Researcher: The target is the chemotaxis protein CheY from Alphaproteobacteria: MLDADVLESPGCLILDVRMPGTSGLDLQHHLAKNGNPKPIIFLTGHGDIPMTVQAMKAGAVDFLTKPVRDQTLLDAVIAGIAVDAKRRADAVIVKRNIERVETLTPREREVLREVARGRLNKQIAFDLGISEVTVKLHRGNVMRKMEAASIGELIRAWETLPAPMREV

The starting minibinder is: GIYFVFEDGNLLGFQFYYPGVKKAILLYPIDPDDEEVRPKLILVYEDGRVEIREISKEEARRLLRELLN

Computed backbone of the complex, before any changes:
Amino acid sequence: MLDADVLESPGCLILDVRMPGTSGLDLQHHLAKNGNPKPIIFLTGHGDIPMTVQAMKAGAVDFLTKPVRDQTLLDAVIAGIAVDAKRRADAVIVKRNIERVETLTPREREVLREVARGRLNKQIAFDLGISEVTVKLHRGNVMRKMEAASIGELIRAWETLPAPMREV
Amino acid sequence: GIYFVFEDGNLLGFQFYYPGVKKAILLYPIDPDDEEVRPKLILVYEDGRVEIREISKEEARRLLRELLN
Repeated sequence: MLDADVLESPGCLILDVRMPGTSGLDLQHHLAKNGNPKPIIFLTGHGDIPMTVQAMKAGAVDFLTKPVRDQTLLDAVIAGIAVDAKRRADAVIVKRNIERVETLTPREREVLREVARGRLNKQIAFDLGISEVTVKLHRGNVMRKMEAASIGELIRAWETLPAPMREV
Repeated sequence: GIYFVFEDGNLLGFQFYYPGVKKAILLYPIDPDDEEVRPKLILVYEDGRVEIREISKEEARRLLRELLN
């Protein structure tokens, strides 16, 4: 059922589980761990409040007990599809920012990191052993290569990067 | 079971297991009161043939309930 085509396609999942315990929750965790957190709606014939809380804390879109009304199911599905669309749109932005960072020279990356930490040009120059004029040149290049119109945009782009790329 | 659900215009697609086919998709109206939207059942066979059946809203509703309830 869950082949690569399904996991990569826009949409959400319904898990109709008659499960002892946590197997649907295990699938939810597995997908998130593998970087493919497909939105999930749980359906069950067993209205277990602790299980519901656990599923929702883990990021499920909804948890529905059978029998479910048609409109309730459709509303949950529409919400799940919207969650997936936002996740996919956010991922495009992250990928684009990663690609932009990859065009920076090593020195430009160091300057970006220090700017994102709020350092002044004089502080950056001291820490990197270069002149303030050189720092200003690198900042200009960083702004251009990151396609940021303002320092605020630059910082927001920095914040989208995976934690390893933002290393302290 | 596990069902993949997606949007196709004014229809929601519910992908499910159906014996003898590679893929089955129920296209179900997002707005059940929209008289211009026609539900469909799509069967994709292993050899790549596609069968599309227009079905009534009552039949689509019954199938959806049987699959998910």

Where do they meet?

Modeller: The binder's first strand pairs with the target's strand from Cys12 to Asp16, while its second and third strands and its helix cover the target's Leu73, Leu74 and Val77. All structures and outcomes here are computed predictions, not measurements.

Researcher: Binder Leu12 rests on target Val77. Would leucine 12 to glutamine bind better or worse?

Modeller: Worse, by prediction. Glutamine only grazes target Leu74 and Val77, and its amide probably suits that greasy patch poorly.

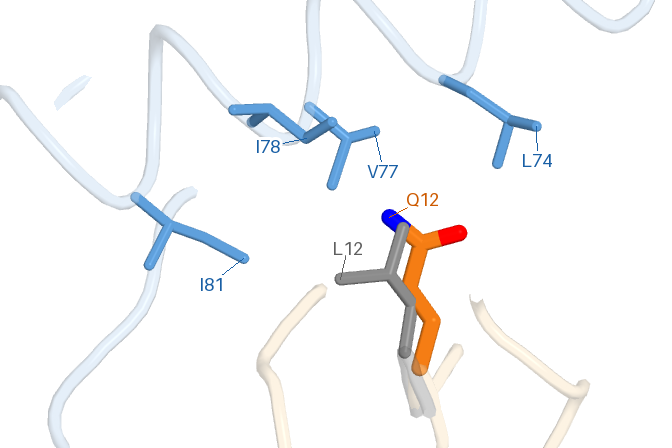
Leucine 12 to glutamine near target Leu74, Val77, Ile78 and Ile81, with the old side chain gray, the new orange and target residues blue. In every panel, a dashed line is a polar contact in that particular model; the text counts only contacts that most of the models share.

Researcher: At that same Val77 contact, is leucine 12 to lysine enhancing, neutral or detrimental?

Modeller: Strongly detrimental in the prediction, with no reliable bound arrangement. Burying a charge there likely costs even more than burying an amide.

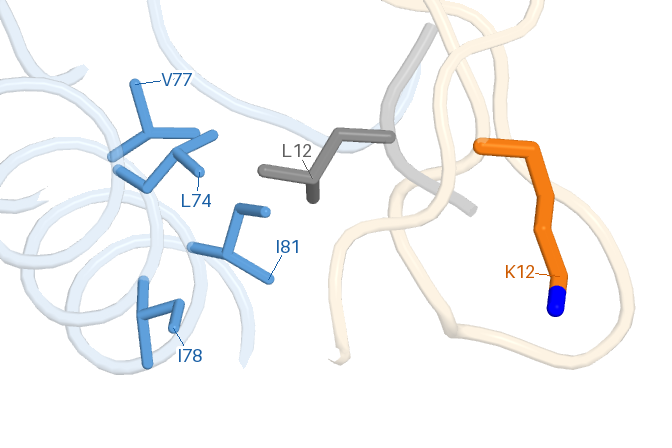
Leucine 12 to lysine near target Leu74, Val77, Ile78 and Ile81.

Researcher: Binder Gly1 hydrogen-bonds to target Asp16, backbone to backbone. Does glycine 1 to serine make a stronger binder?

Modeller: No, a predicted equivalent. Serine keeps that bond, which needs no particular side chain.

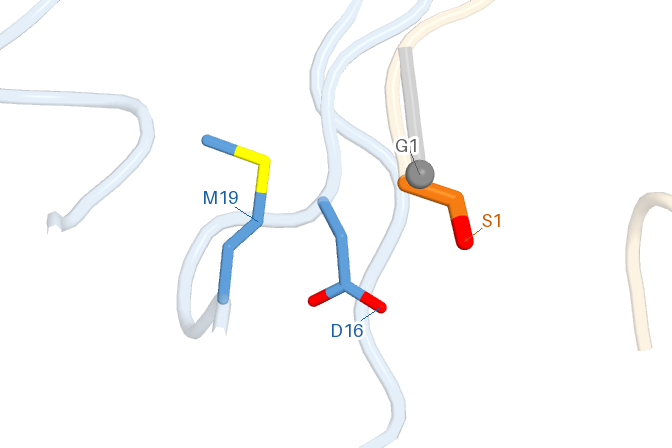
Glycine 1 to serine beside target Asp16 and Met19.

Researcher: Binder Phe16 has no steady target contact. Does phenylalanine 16 to methionine strengthen binding?

Modeller: No, predicted binding weakens. Methionine makes no steady contact either, but binder Asn69 loses its hold on target Pro67 and Val68, suggesting an indirect shift in how the binder sits.

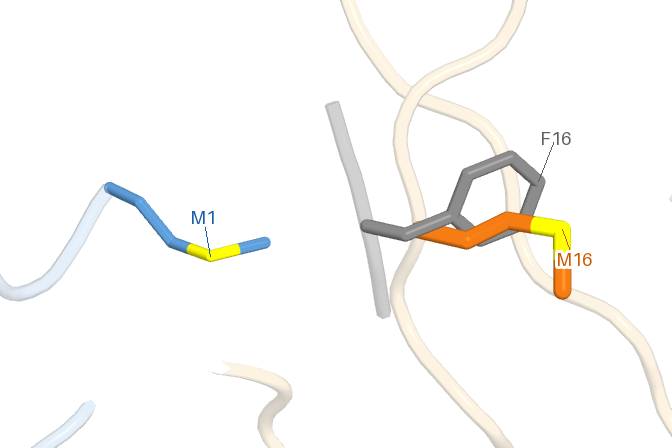
Phenylalanine 16 to methionine, with target Met1.

Researcher: Binder Phe4 nestles against target Val6, Ser9, Pro10, Gly11 and Leu13. Does phenylalanine 4 to tyrosine diminish binding?

Modeller: No, it is predicted to hold level. The ring keeps most of its packing, losing Gly11 but hydrogen-bonding to the Pro10 backbone, perhaps an even trade.

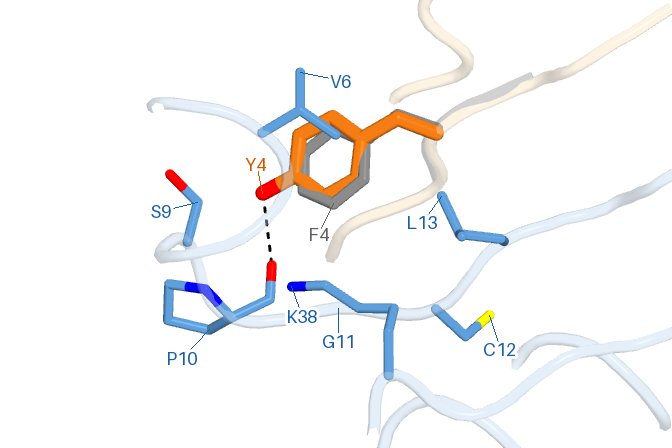
Phenylalanine 4 to tyrosine among target Val6, Ser9, Pro10 and Leu13.

Researcher: Binder Val5 pairs with the backbone of target Cys12 and touches Ile14 and Val77. Which way would valine 5 to leucine move binding?

Modeller: Sharply downward, most likely, as no convincing complex is predicted. Valine's compact, branched shape favors strands, and the longer leucine may not fit.

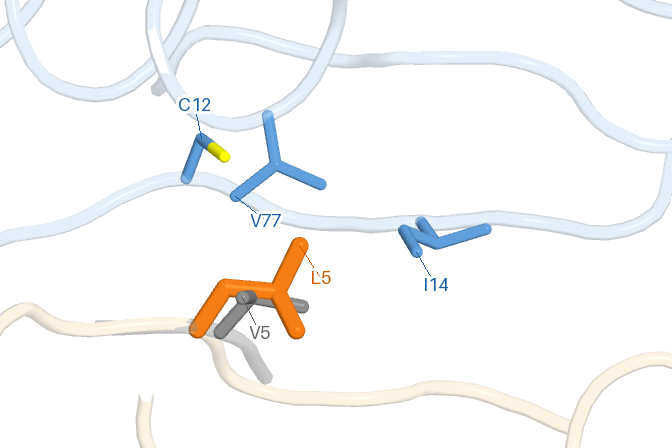
Valine 5 to leucine near target Cys12, Ile14 and Val77.

Researcher: Binder Leu11 lacks steady target contact. Would leucine 11 to asparagine bind better or worse than the parent, our best design so far?

Modeller: Better, by prediction, so this variant becomes the parent. Asparagine also stays off the target, and binder Arg61 loses its salt bridge to target Asp70. The contacts don't explain the gain.

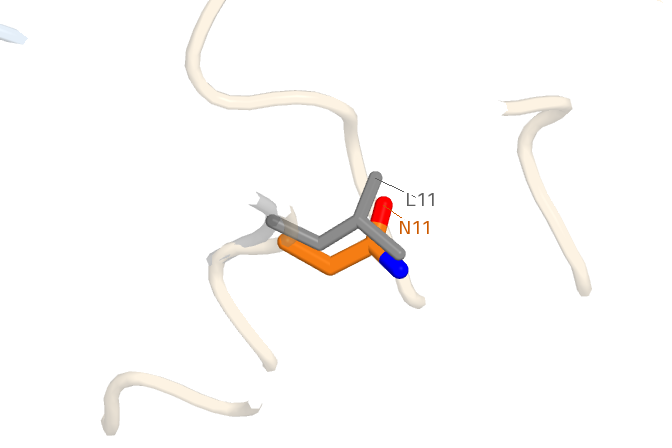
Leucine 11 to asparagine, with no target residue near enough to draw.

Researcher: Binder Gly1 now has an additional hydrogen bond to target Asp16. How would you classify glycine 1 to serine here?

Modeller: As strongly detrimental to predicted affinity. The backbone pairing survives and the additional bond goes, though that alone may not explain so large a drop.

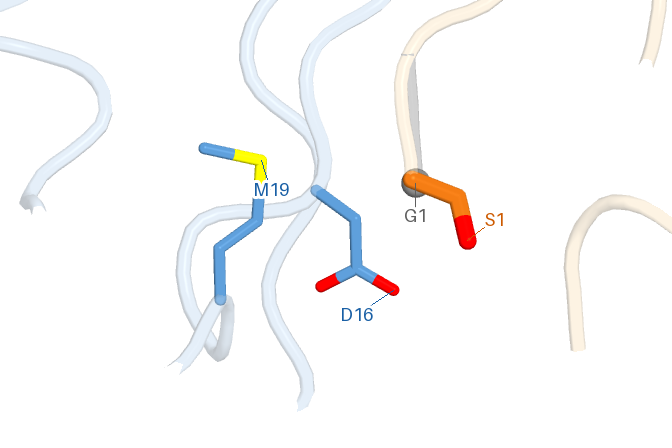
Glycine 1 to serine beside target Asp16 and Met19.

Researcher: Binder Leu68 lies against target Leu43 and Leu73. Is the leucine 68 to valine variant stronger?

Modeller: No, it is computed to be equivalent. Valine reaches both leucines, so a smaller hydrophobic group seems sufficient. The parent stays.

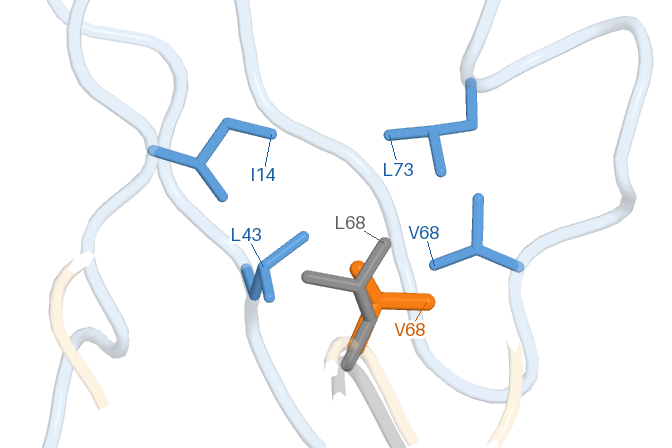
Leucine 68 to valine near target Ile14, Leu43, Val68 and Leu73.

Researcher: Binder Glu7 leans on target Ile81. Does glutamate 7 to arginine bring stronger binding?

Modeller: No, modelled binding weakens. Arginine still touches Ile81, but binder Gly1 loses its additional bond and binder Ile2 leaves target Met19. The charge reversal may unsettle the strand.

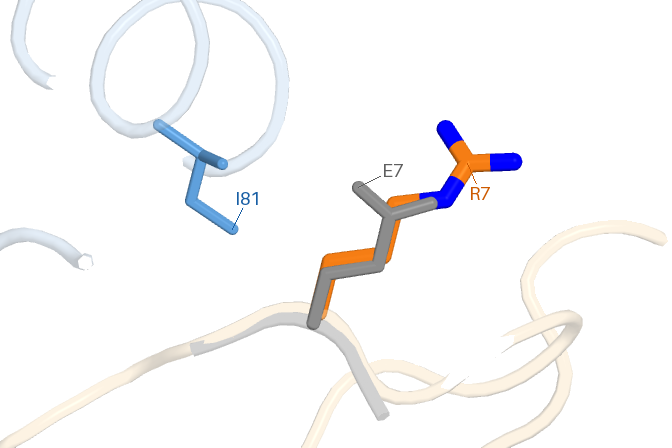
Glutamate 7 to arginine beside target Ile81.

Researcher: Take tyrosine 3 to valine, glutamate 7 to glutamine and leucine 68 to valine together. The old residues touch target Ile14, Ile81, and Leu43 with Leu73, respectively. Is binding diminished?

Modeller: No, it is predicted to improve, and all three pass into the new parent. Binder Val3 keeps the backbone pairing and packing with Ile14, Gln7 only brushes Ile81, and Val68 holds both leucines. Valine's strand preference may help, but no single substitution can be credited, and the one at 68 was neutral alone.

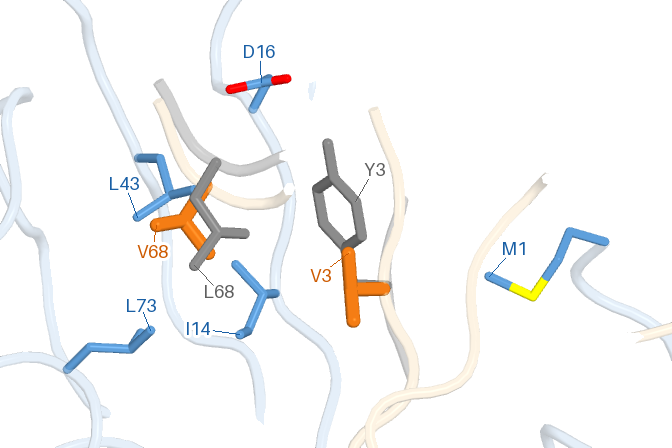
Tyrosine 3 to valine and leucine 68 to valine, with target Ile14, Leu43 and Leu73.

Researcher: Binder Val3 holds target Ile14, Phe14 skims target Ile14, Leu74 and Val77, and Asn69 meets target Pro67 and Val68. Where would valine 3 to tyrosine, phenylalanine 14 to leucine and asparagine 69 to glutamine together take binding?

Modeller: Downward, the prediction says. Positions 3 and 69 keep their contacts, but binder Leu14 has no steady ones and binder Tyr28 leaves target Leu74. Looser packing there may contribute, though the substitutions can't be separated.

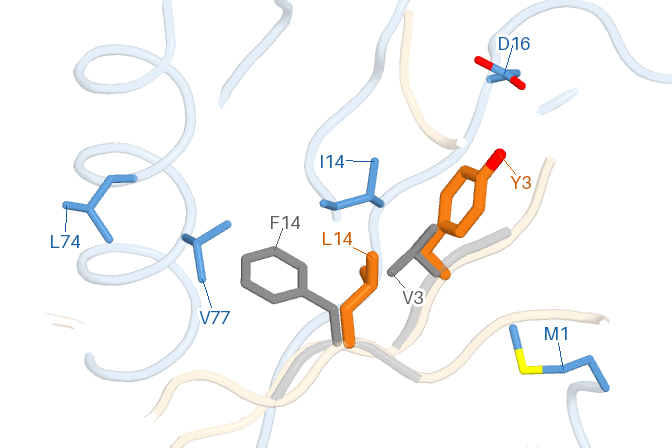
Valine 3 to tyrosine and phenylalanine 14 to leucine, with target Ile14, Leu74 and Val77.

Researcher: Binder Leu64 touches target Leu73. Is leucine 64 to phenylalanine better or worse?

Modeller: It is expected to bind worse. The ring reaches target Asp70 and Leu74 too, but binder Tyr28 loses Leu74 and binder Asn69 loses target Pro67. The bulk probably displaces its neighbors.

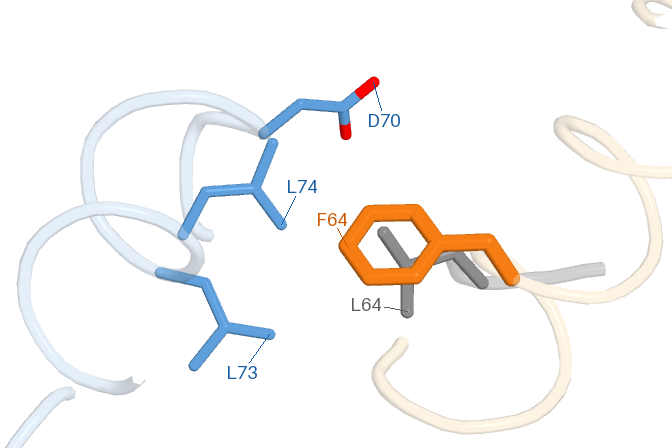
Leucine 64 to phenylalanine against target Asp70, Leu73 and Leu74.

Researcher: Binder Gly1 still has its backbone pairing and additional bond with target Asp16. What effect does glycine 1 to serine have on this parent?

Modeller: A neutral one, as modelled. The additional bond disappears again, so its loss can't by itself explain the earlier drop. Serine's effect seems to depend on the surrounding sequence.

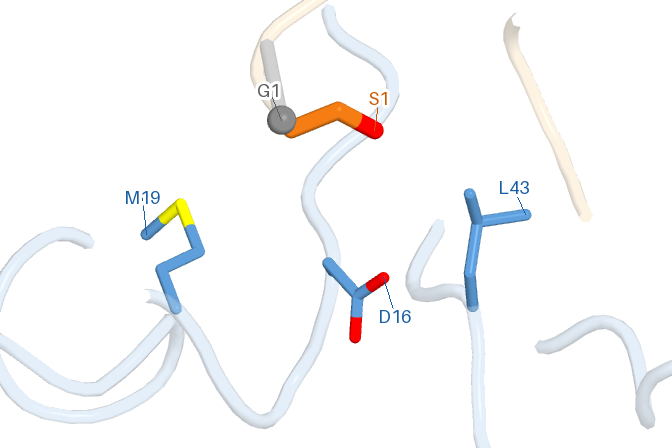
Glycine 1 to serine near target Asp16, Met19 and Leu43.

Researcher: Binder Pro32 sits in a loop without steady target contact. Does proline 32 to isoleucine give a stronger binder?

Modeller: No, predicted strength is similar. Isoleucine gains no steady contact, so it probably lies outside the interface.

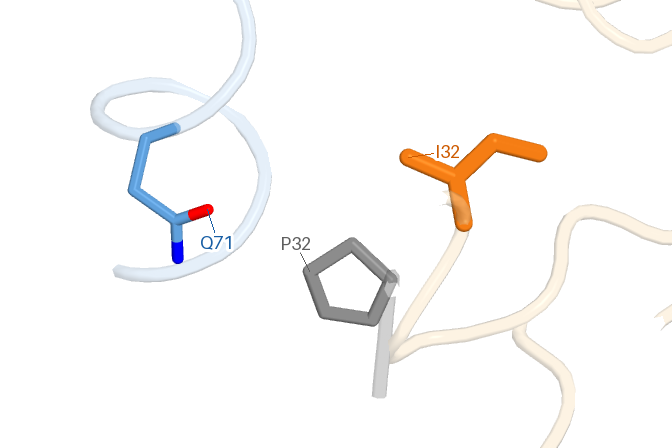
Proline 32 to isoleucine, with target Gln71.

Researcher: Binder Glu46 is another loop residue off the interface. Does glutamate 46 to proline strengthen binding?

Modeller: No, predicted binding matches the parent's. Proline also stays clear of the target, and the loop apparently tolerates its rigidity.

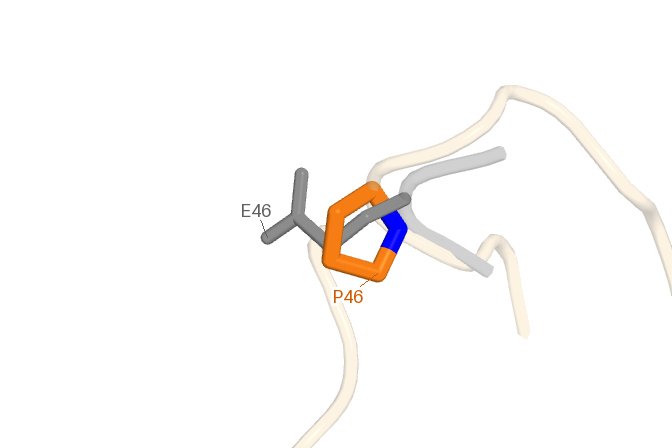
Glutamate 46 to proline, with no target residue near enough to draw.

Researcher: Binder Ile2 touches target Met1, Leu2 and Leu15, Phe4 spans target Val6, Ser9 to Gly11 and Leu13, and Ile30 grazes target Ile78. Do isoleucine 2 to leucine, phenylalanine 4 to threonine and isoleucine 30 to methionine together diminish binding?

Modeller: Yes, greatly, by prediction. Binder Leu2 trades target Met1 for Leu13, Thr4 keeps only Val6 and Leu13, and Met30 still grazes Ile78. Losing the ring is a plausible cause, but it isn't isolated.

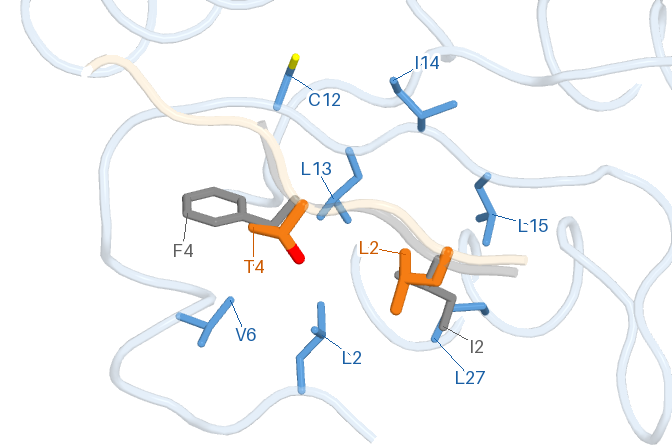
Phenylalanine 4 to threonine and isoleucine 2 to leucine, with target Leu2, Val6, Leu13 and Leu15.

Researcher: Which design is best overall?

Modeller: The one carrying Val3, Gln7, Asn11 and Val68, predicted to bind far better than the start, with a confidently modelled interface: GIVFVFQDGNNLGFQFYYPGVKKAILLYPIDPDDEEVRPKLILVYEDGRVEIREISKEEARRLLRELVN

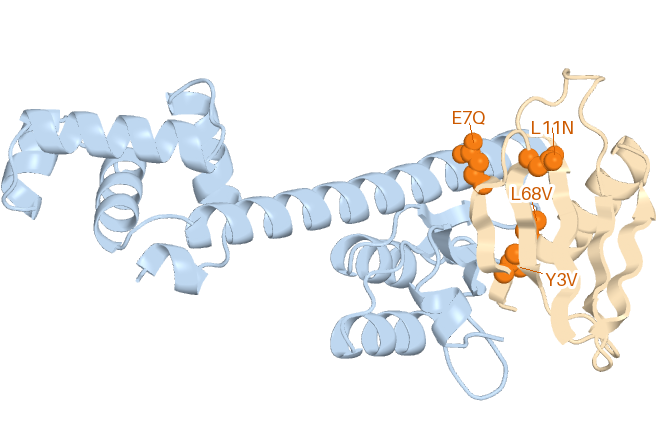
The final complex, target pale blue and binder pale orange, with side chains that differ from the start as orange spheres.

Researcher: What does this target want from a binder?

Modeller: The predictions favor a strand whose positions 1, 3 and 5 pair with target Asp16, Ile14 and Cys12. Along it, glycine is the safest choice at 1, with isoleucine at 2, an aromatic ring at 4 and compact valines at 3 and 5.

They also favor hydrophobic cover, with binder Leu12 on target Val77, Tyr28 on target Leu74, and modest aliphatic side chains at 64 and 68 on target Leu73. At the rim, binder Arg65 forms a salt bridge with target Asp70, and Asn69 bonds to the backbone of target Val68. Away from the target, asparagine is favored at 11 and phenylalanine at 16.

They disfavor polar or charged groups at 12, extra bulk at 5 or 64, arginine at 7, and possibly losing the ring at 4.